# A minibinder for a Planifilum amino-acid N-acetyltransferase

Our target is an amino-acid N-acetyltransferase from Planifilum. The site combines the exposed edge of a strand near its N-terminus with a neighboring helix, where leucines lie among polar and charged side chains. Our 76-residue binder meets it mainly with its first helix and fourth strand.

Here is the target: MFVIRTAGSGDVPAILRLLQGAGVRQDGVDKHPEHFWVLEEIGDPPRIAGTLGMEIYGRAGLLRSFVVERERWNPQVGVKFFLLALSAARERGIDELYLAAPGFLPLFEAIGFSEVDDAELPEPIRGSEHLREAAGSGETRLMRCRLSQVLAGDEGATSVPREHGNGDEFPGGGGP

And here is the starting binder: QEELIEVDVDVEDLSPSKILNAVAKALALLRRKGKDATVKIRFKGKDGNVVLEITIRYEPEDDQITYIVEEYPEDQ

Computed backbone of the complex, before any changes:
């Protein structure tokens, strides 16, 4: 159905188109396409239907430039794109994610974000131009997700261990 | 040459945290293998039907992670 991957230099024109169409900051895409993820719709030719960027400050990340073409995708596709990009960020050493939410707080809360005060922001994130511009433009809420707690703490989910096609165990696939 | 691992996950409700948890475990496994590998996760609902399939390809040389997502809506 669709692919989510790190952007390459060949994706820059498509990312810029999406950001321009959404009225979102475009700086940094040319220099660091690897800081962006793309949502690729399978087809001939394939189409870049969304993007998400991140500013990295040690083990903290600031999410930026989350855009999905509305006419191509339902909101649940956008949520999965967001979640899978977050999973990849954790594997690259990010423990805490921050964003300025212009709305849709229940969605971010369901994913594991909670509101924070400006004073709780790490200094590099508090000083970010992307964050300051987003926070200053209206009724936005500053939010944080602690990825290690969210991803590791959901051990109460029902799961059934089972034999795989060729496979052996899946680490953390549940008990007997 | 590329290794493929298939996993089924039974869920009563498919939630964001369950997707994140399964994907995070798969990514940790892939990173530990240290070579090109793929994990396919099938999320099965109450009736045993697959409702979501996520294929995760990891290419460690470039630290590339690719997700292929297939959604299986309920009967129409």
């Amino acid at each position: 159905m669709f692919v989510i991957r790190t952007a390459g230099s060949g994706d820059v024109p498509a990312i810029l188109r999406l950001l321009q169409g959404a009225g979102v900051r475009q700086d940094g895409v040319d220099k660091h396409p690897e800081h962006f993820w793309v949502l690729e719709e399978i087809g001939d030719p394939p189409r870049i239907a969304g993007t998400l960027g991140m500013e990295i400050y040690g083990r903290a990340g600031l999410l930026r430039s989350f855009v999905v073409e509305r006419e191509r995708w339902n909101p649940q596709v956008g949520v999965k794109f967001f979640l899978l990009a977050l999973s990849a960020a954790r594997e690259r050493g990010i423990d805490e994610l921050y964003l300025a939410a212009p709305g849709f707080l229940p969605l971010f809360e369901a994913i594991g974000f909670s509101e924070v005060d400006d004073a709780e922001l790490p200094e590099p994130i508090r000083g970010s131009e992307h964050l300051r511009e987003a926070a200053g433009s209206g009724e936005t809420r500053l939010m944080r997700c602690r990825l290690s707690q969210v991803l590791a703490g959901d051990e109460g989910a029902t799961s059934v261990p089972r034999e795989h096609g060729n496979g052996d165990e899946f680490p953390g696939g549940g008990g007997p | 040459q590329e290794e493929l691992i298939e996993v089924d996950v039974d869920v009563e409700d498919l939630s964001p945290s369950k997707i994140l948890n399964a994907v995070a475990k798969a990514l940790a496994l892939l990173r530990r293998k240290g070579k090109d590998a793929t994990v396919k996760i099938r999320f099965k609902g109450k009736d045993g039907n697959v409702v979501l399939e996520i294929t995760i390809r990891y290419e460690p040389e470039d630290d590339q992670i690719t997700y292929i997502v297939e959604e299986y809506p309920e009967d129409q």

The structures and the changes in binding all come from computation, and none is measured. I give the binder's residues by position, so a name like K80 always belongs to the target. Each round edits the baseline, the best design so far.

## The charged rim

Round 1 makes four edits: L to E at position 27, L to Y at position 29, D to N at position 63 and E to Q at position 71. The leucines rest against the target's S87 and E91, and its F170 and P171, respectively. The two acids form salt bridges with R92 and K80.

One would expect this variant to bind about as tightly as the baseline, which stays. The binder shifts, and the new glutamate hydrogen-bonds to S87 but sits near the like-charged E91. The tyrosine keeps the old contacts, the asparagine lets go of R92, and the glutamine holds K80 with a hydrogen bond. Gains and losses may cancel.

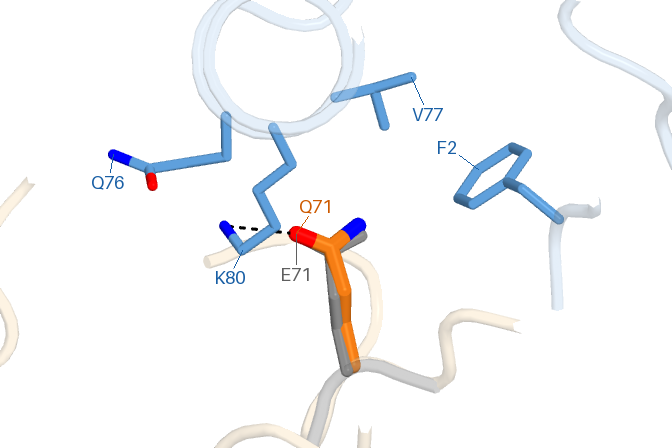
E to Q at position 71 near the target's F2, V77 and K80, with the old side chain gray, the new one orange and target residues blue. The close-ups each come from a single predicted structure, whose polar contacts are dashed; the text follows the consensus of the predictions, so the two can differ.

Round 2 tries L to I at position 27 and R to A at position 31. Both old side chains lean on the target's E91, the arginine with a salt bridge.

This variant is predicted to bind far less tightly, and we drop it. It has no reliable placement on the target, so we cannot read new contacts. Alanine gives up the charge pair and isoleucine branches close to the helix backbone, and either could contribute.

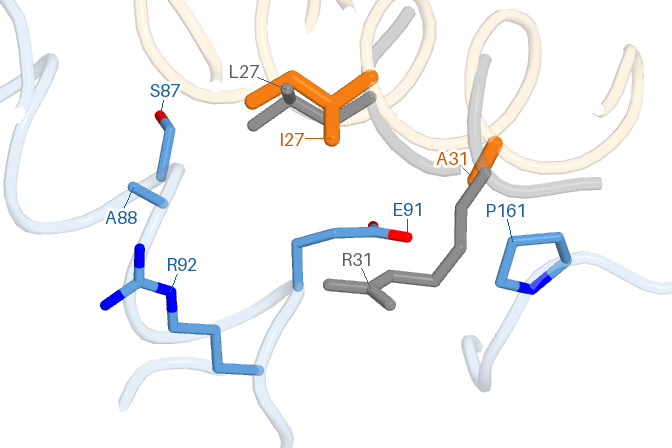
L to I at position 27 and R to A at position 31, near the target's S87, E91 and R92.

## The strand edge and the helix beside it

Round 3 brings S to T at position 15, a loop site with no lasting contact, and Y to F at position 67. The tyrosine pairs its backbone with the target's I4, lies against I4, W37, L84 and A88, and hydrogen-bonds to the backbone of the last two.

The computed verdict is a gain, and this becomes the baseline. Phenylalanine keeps the strand pairing and touches I4, W37 and L84, while binder position 27 now reaches A88. This oily patch may not need a hydroxyl, though the threonine could share the credit.

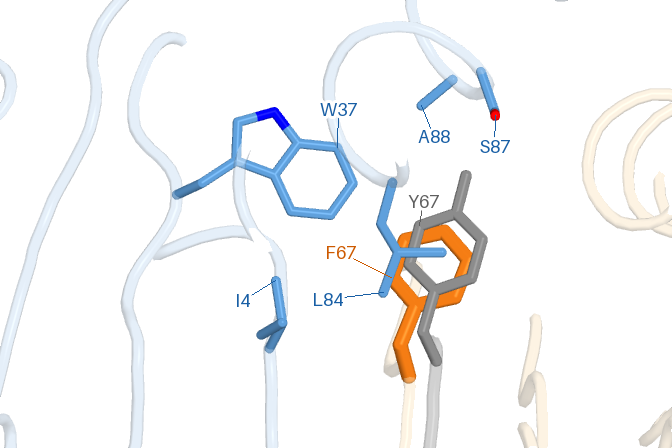
Y to F at position 67, among the target's I4, W37, L84 and A88.

Round 4 takes V to A at position 23, where valine sits on the target's L84 and S87, and E to K at position 71, the partner of K80.

Predicted affinity falls sharply, so the baseline stands. No dependable complex emerges. Putting lysine opposite lysine is a plausible cause, but the smaller side chain on the helix may also matter.

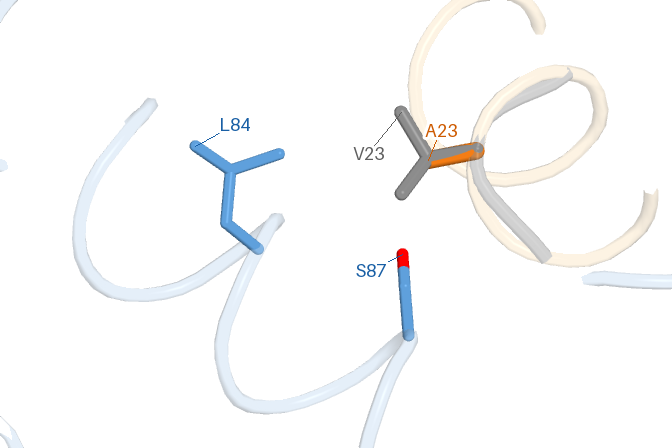
V to A at position 23 beside the target's L84 and S87, with the variant laid onto the earlier pose.

Round 5 pairs K to I at position 25, which has no stable contact at this point, with F to I at position 67, the ring against the target's I4, W37 and L84.

The prediction is a large loss, and we keep neither edit. The docking is too uncertain to explain it. Isoleucine is oily like phenylalanine, but its branched shape may fit differently.

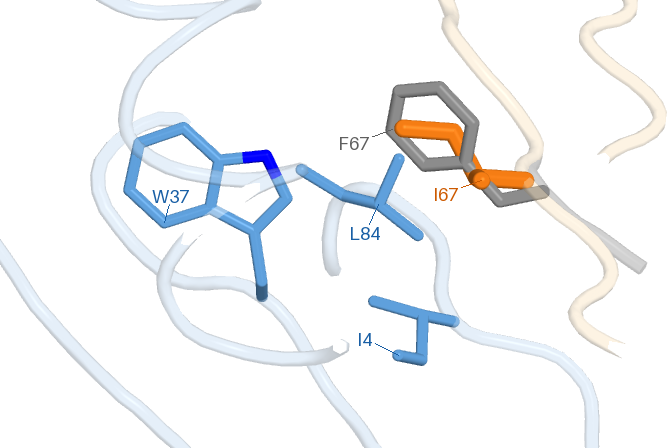
F to I at position 67, near the target's I4, W37 and L84.

Round 6 uses F to L at position 67, at that same patch, and I to Y at position 68, where isoleucine touches the target's M1.

These edits make the modelled binder much less sticky, and we set them aside. With no trustworthy pose, we cannot separate two adjacent changes in shape on the pairing strand.

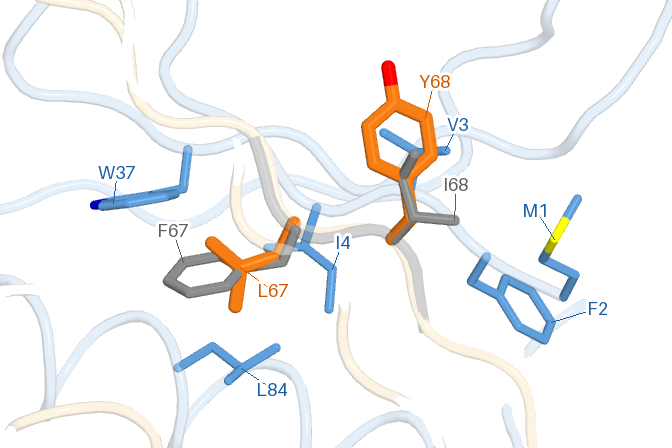
F to L at position 67 and I to Y at position 68 near the target's M1, I4, W37 and L84, laid onto the earlier pose.

Round 7 tests A to I at position 28, which only grazes the target's E91, and E to D at position 71, the salt bridge to K80.

One would expect weaker binding here, and the baseline remains. The isoleucine adds little contact. Aspartate keeps the bridge but no longer packs against K80, and the binder shifts, with positions 19 and 54 leaving L83 and L84. Perhaps reach matters: the longer, uncharged glutamine was tolerated in round 1.

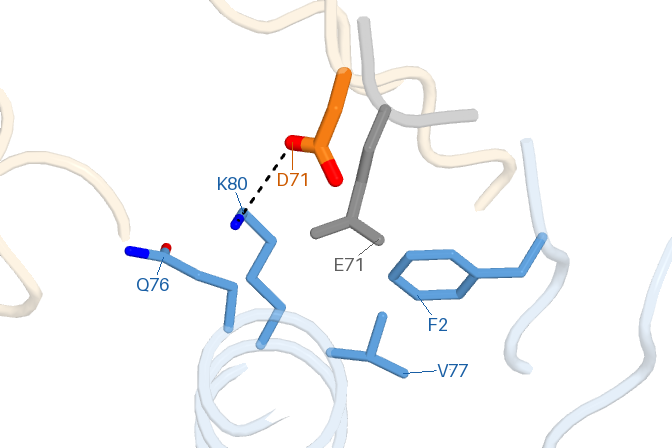
E to D at position 71, near the target's F2, V77 and K80.

Round 8 makes Q to E at position 64, which brushes the target's T6, and V to A at position 69, whose backbone pairs with F2.

This variant is predicted to hold the target far less tightly and is dropped. We get no credible arrangement to inspect. Alanine favors strands less than valine does, which might loosen the pairing, but the added charge is another candidate.

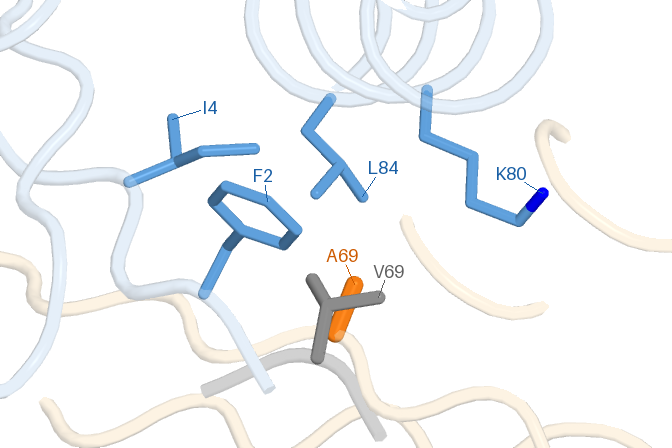
V to A at position 69 near the target's F2, I4 and L84, laid onto the earlier pose.

## The face of the binder's helix

Round 9 combines P to W at position 16, K to Y at position 25, R to W at position 31 and Q to T at position 64. The proline touches the target's L83 and the arginine bridges to E91, while the other two make little or no contact.

The computed verdict is a heavy loss, so nothing carries forward. The binder finds no convincing seat. Three new aromatic side chains may crowd it, and the E91 charge pair is gone too.

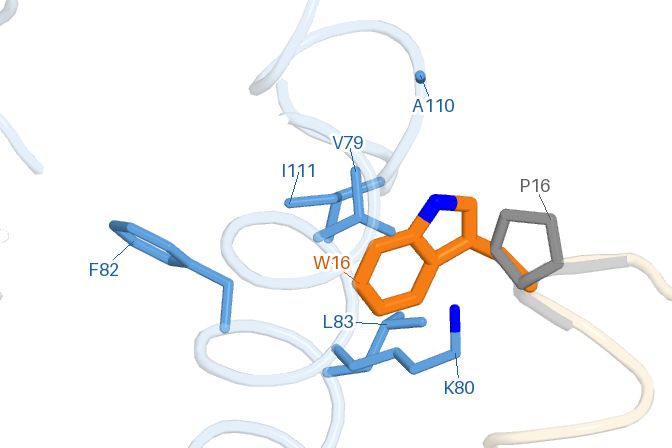
P to W at position 16 near the target's V79, K80 and L83, laid onto the earlier pose.

Round 10 tries V to F at position 23, against the target's L84 and S87, and R to Y at position 32, which has no regular partner.

Predicted affinity drops steeply, and we stay with the baseline. The placement is unreliable, but a reasonable guess is that a ring is too bulky where the two helices meet.

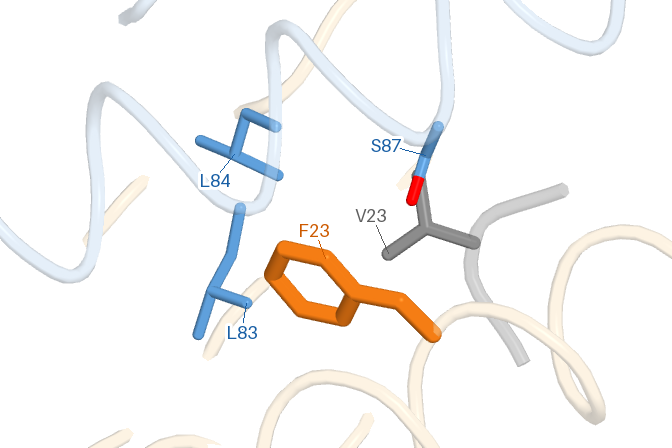
V to F at position 23, beside the target's L83, L84 and S87.

Round 11 brings L to Y at position 20 and A to S at position 24. The leucine touches the target's L83, L86, S87 and V150, and the alanine just skims S87 and E91.

The prediction is a gain, giving us a new baseline. Tyrosine lies on L86, S87 and V150 and hydrogen-bonds to the backbone of L147, while the serine makes only glancing contact. As the binder shifts, position 17 meets L151 and positions 65 and 67 meet A88, though positions 16 and 19 lose their packing on L83. A ring anchored by its polar tip is the likelier contributor, but it is not tested alone.

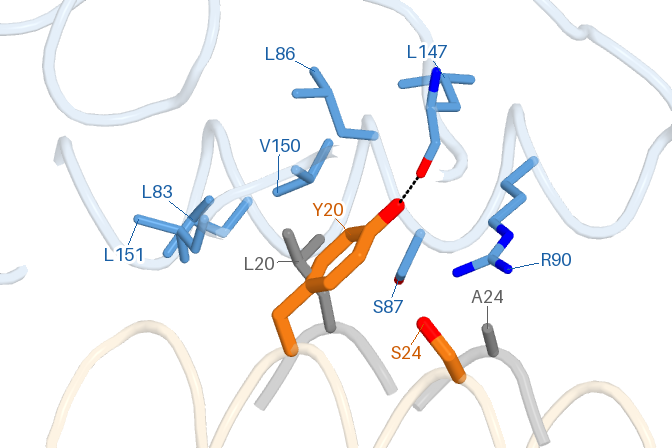
L to Y at position 20 and A to S at position 24, near the target's L86, S87, L147 and V150.

Round 12 makes D to H at position 10, P to N at position 16, V to S at position 23 and E to R at position 70. The aspartate has no settled contact, the proline grazes the target's L83 and L151, the valine rests on L84, and the glutamate brushes M1.

These edits make the modelled binder stickier, and all four enter the baseline. Asparagine settles on L83, arginine on M1, and the new serine hydrogen-bonds to S87; the histidine stays clear. In the shifted pose, the serine at position 24 bonds to E91, while position 31 loses its salt bridge. Small hydroxyls seem to suit this polar stretch, though no one edit can take the credit.

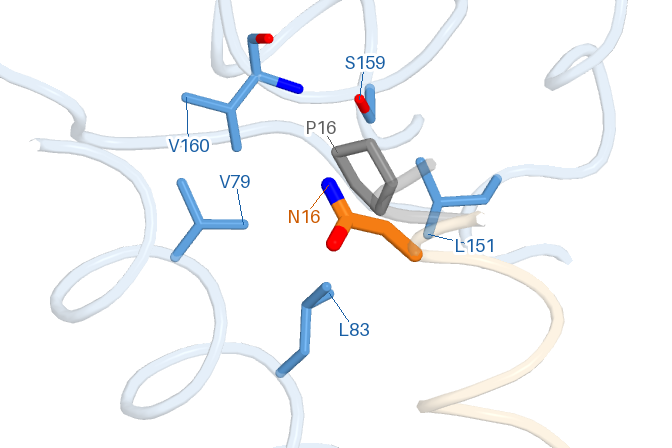
P to N at position 16, near the target's V79, L83 and L151.

Round 13 tests S to A at position 24, the hydrogen-bond partner of the target's E91, and L to Y at position 27, which lies across S87, A88 and E91.

One would expect this variant to bind more weakly, and we leave it behind. Alanine cannot make the E91 bond. Tyrosine gains a bond to R92 but leaves S87, and position 23 loses its S87 bond too. The new contacts, including one from position 21 to R90, apparently do not repay those losses.

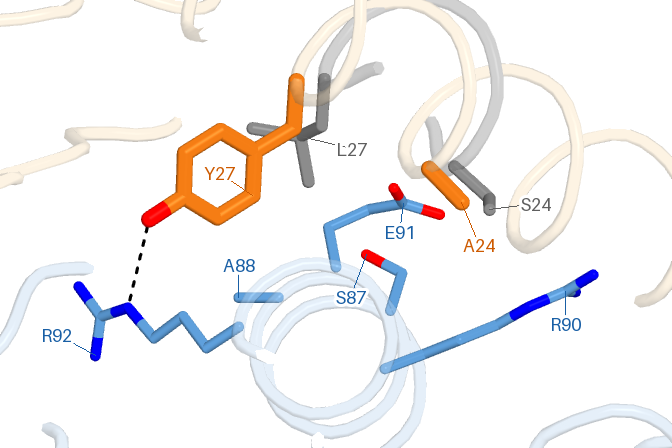
L to Y at position 27 and S to A at position 24, near the target's S87, E91 and R92.

## Helix and strand together

Round 14 takes S to P at position 23, the partner of the target's S87, and F to Y at position 67, now against I4, W37, L84 and A88.

This variant is predicted to bind much less tightly, so the baseline holds. Proline loses the S87 bond, and the pose moves. Tyrosine bonds to the L84 backbone but gives up W37 and A88. Proline disrupts helices, making it a strong suspect, though the tyrosine may add to the cost.

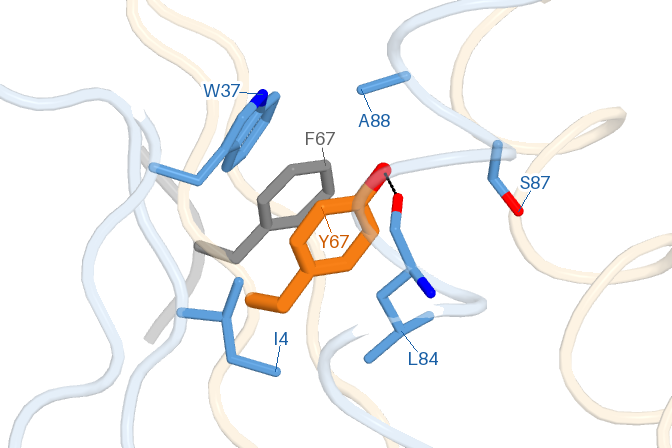
F to Y at position 67, near the target's I4, W37, L84 and A88.

Round 15 combines E to I at position 2, Y to F at position 20, S to A at position 23 and F to T at position 67. The glutamate is off the interface. The tyrosine and serine bond to the target's L147 backbone and S87, respectively, and the phenylalanine covers the patch by W37.

The computed verdict is a large loss, and none of these is kept. Both hydrogen bonds vanish, as does the one from position 24 to E91, and threonine retains only the backbone pairing with I4. Thinning the contacts on both helix and strand probably explains it.

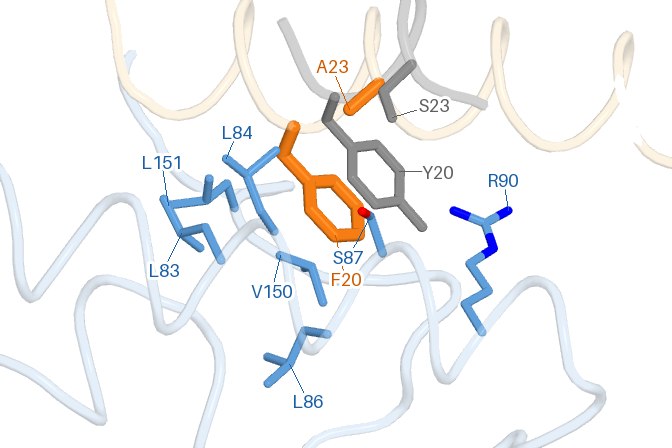
Y to F at position 20 and S to A at position 23, near the target's L84, L86, S87 and V150.

Round 16 makes just Y to F at position 20 and F to T at position 67, at the target's L147 and W37 patches respectively.

Predicted affinity is again far below the baseline, which stays. The new phenylalanine touches L86, S87 and R90 but loses L83, V150 and the L147 bond, and threonine again offers only its backbone. This pair is enough for a large predicted loss, but we cannot divide it between them.

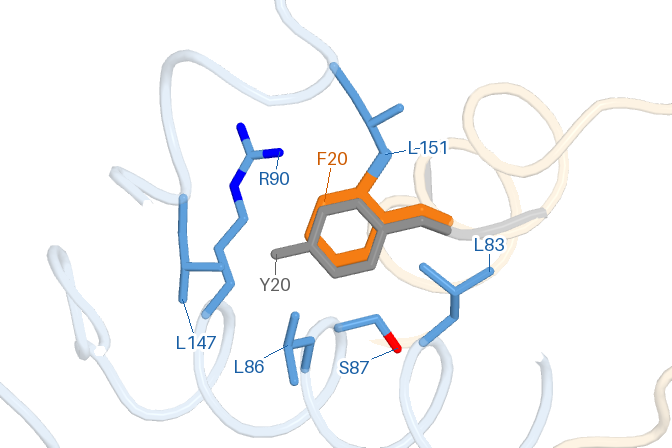
Y to F at position 20 near the target's L86, R90 and L147, with the old binder laid onto the new pose.

Round 17 tries S to A at position 17, which touches the target's L151, and F to A at position 67, the ring on I4, W37, L84 and A88.

The prediction is roughly parity, and the baseline is unchanged. Position 17 keeps L151, and position 67 keeps L84 and the I4 pairing. The binder shifts, losing hydrogen bonds to S87 and R92 but adding a backbone pairing between position 65 and T6. That longer strand pairing may compensate, so the ring is apparently not essential.

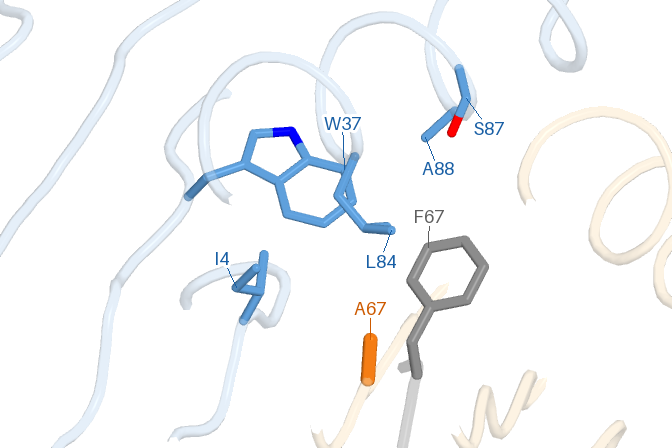
F to A at position 67, near the target's I4, W37, L84 and A88.

## The whole interface

The best design comes from round 12 and carries the edits of rounds 3, 11 and 12. It is predicted to bind far better than the start, with a confidently modelled interface.

Its sequence is: QEELIEVDVHVEDLTNSKIYNASSKALALLRRKGKDATVKIRFKGKDGNVVLEITIRYEPEDDQITFIVREYPEDQ

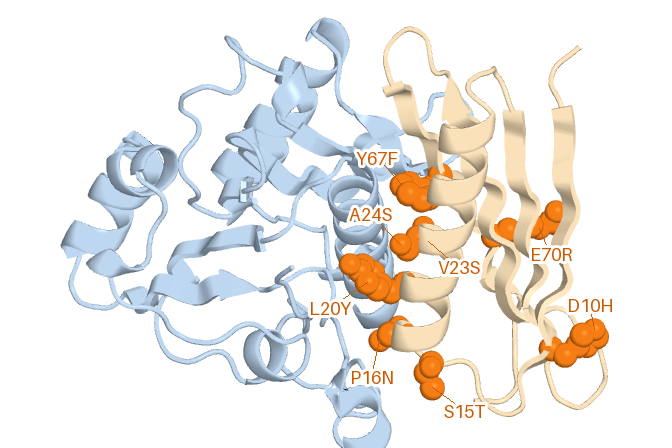
The final complex, with the target pale blue, the binder pale orange and side chains that differ from the start as orange spheres.

So what does this target want? Most edits come in groups, so these preferences are inferences. The predictions favor a binder strand that pairs with the target's I4 and F2 through positions 67 and 69, with valine at 69. Phenylalanine suits position 67, and alanine is tolerated in a shifted pose. Variants with isoleucine, leucine or threonine there fare poorly, always alongside other edits.

On the binder's helix, the predictions favor tyrosine at position 20 to reach the L147 backbone, small hydroxyls at 23 and 24 for S87 and E91, and leucine at 27. At the rim, they favor keeping arginine at 31 by E91, aspartate at 63 by R92, and a long side chain at 71 that can bond to K80, preferably glutamate. They count against a positive charge facing K80, a ring or proline at position 23, and loading the helix with aromatics merely for bulk.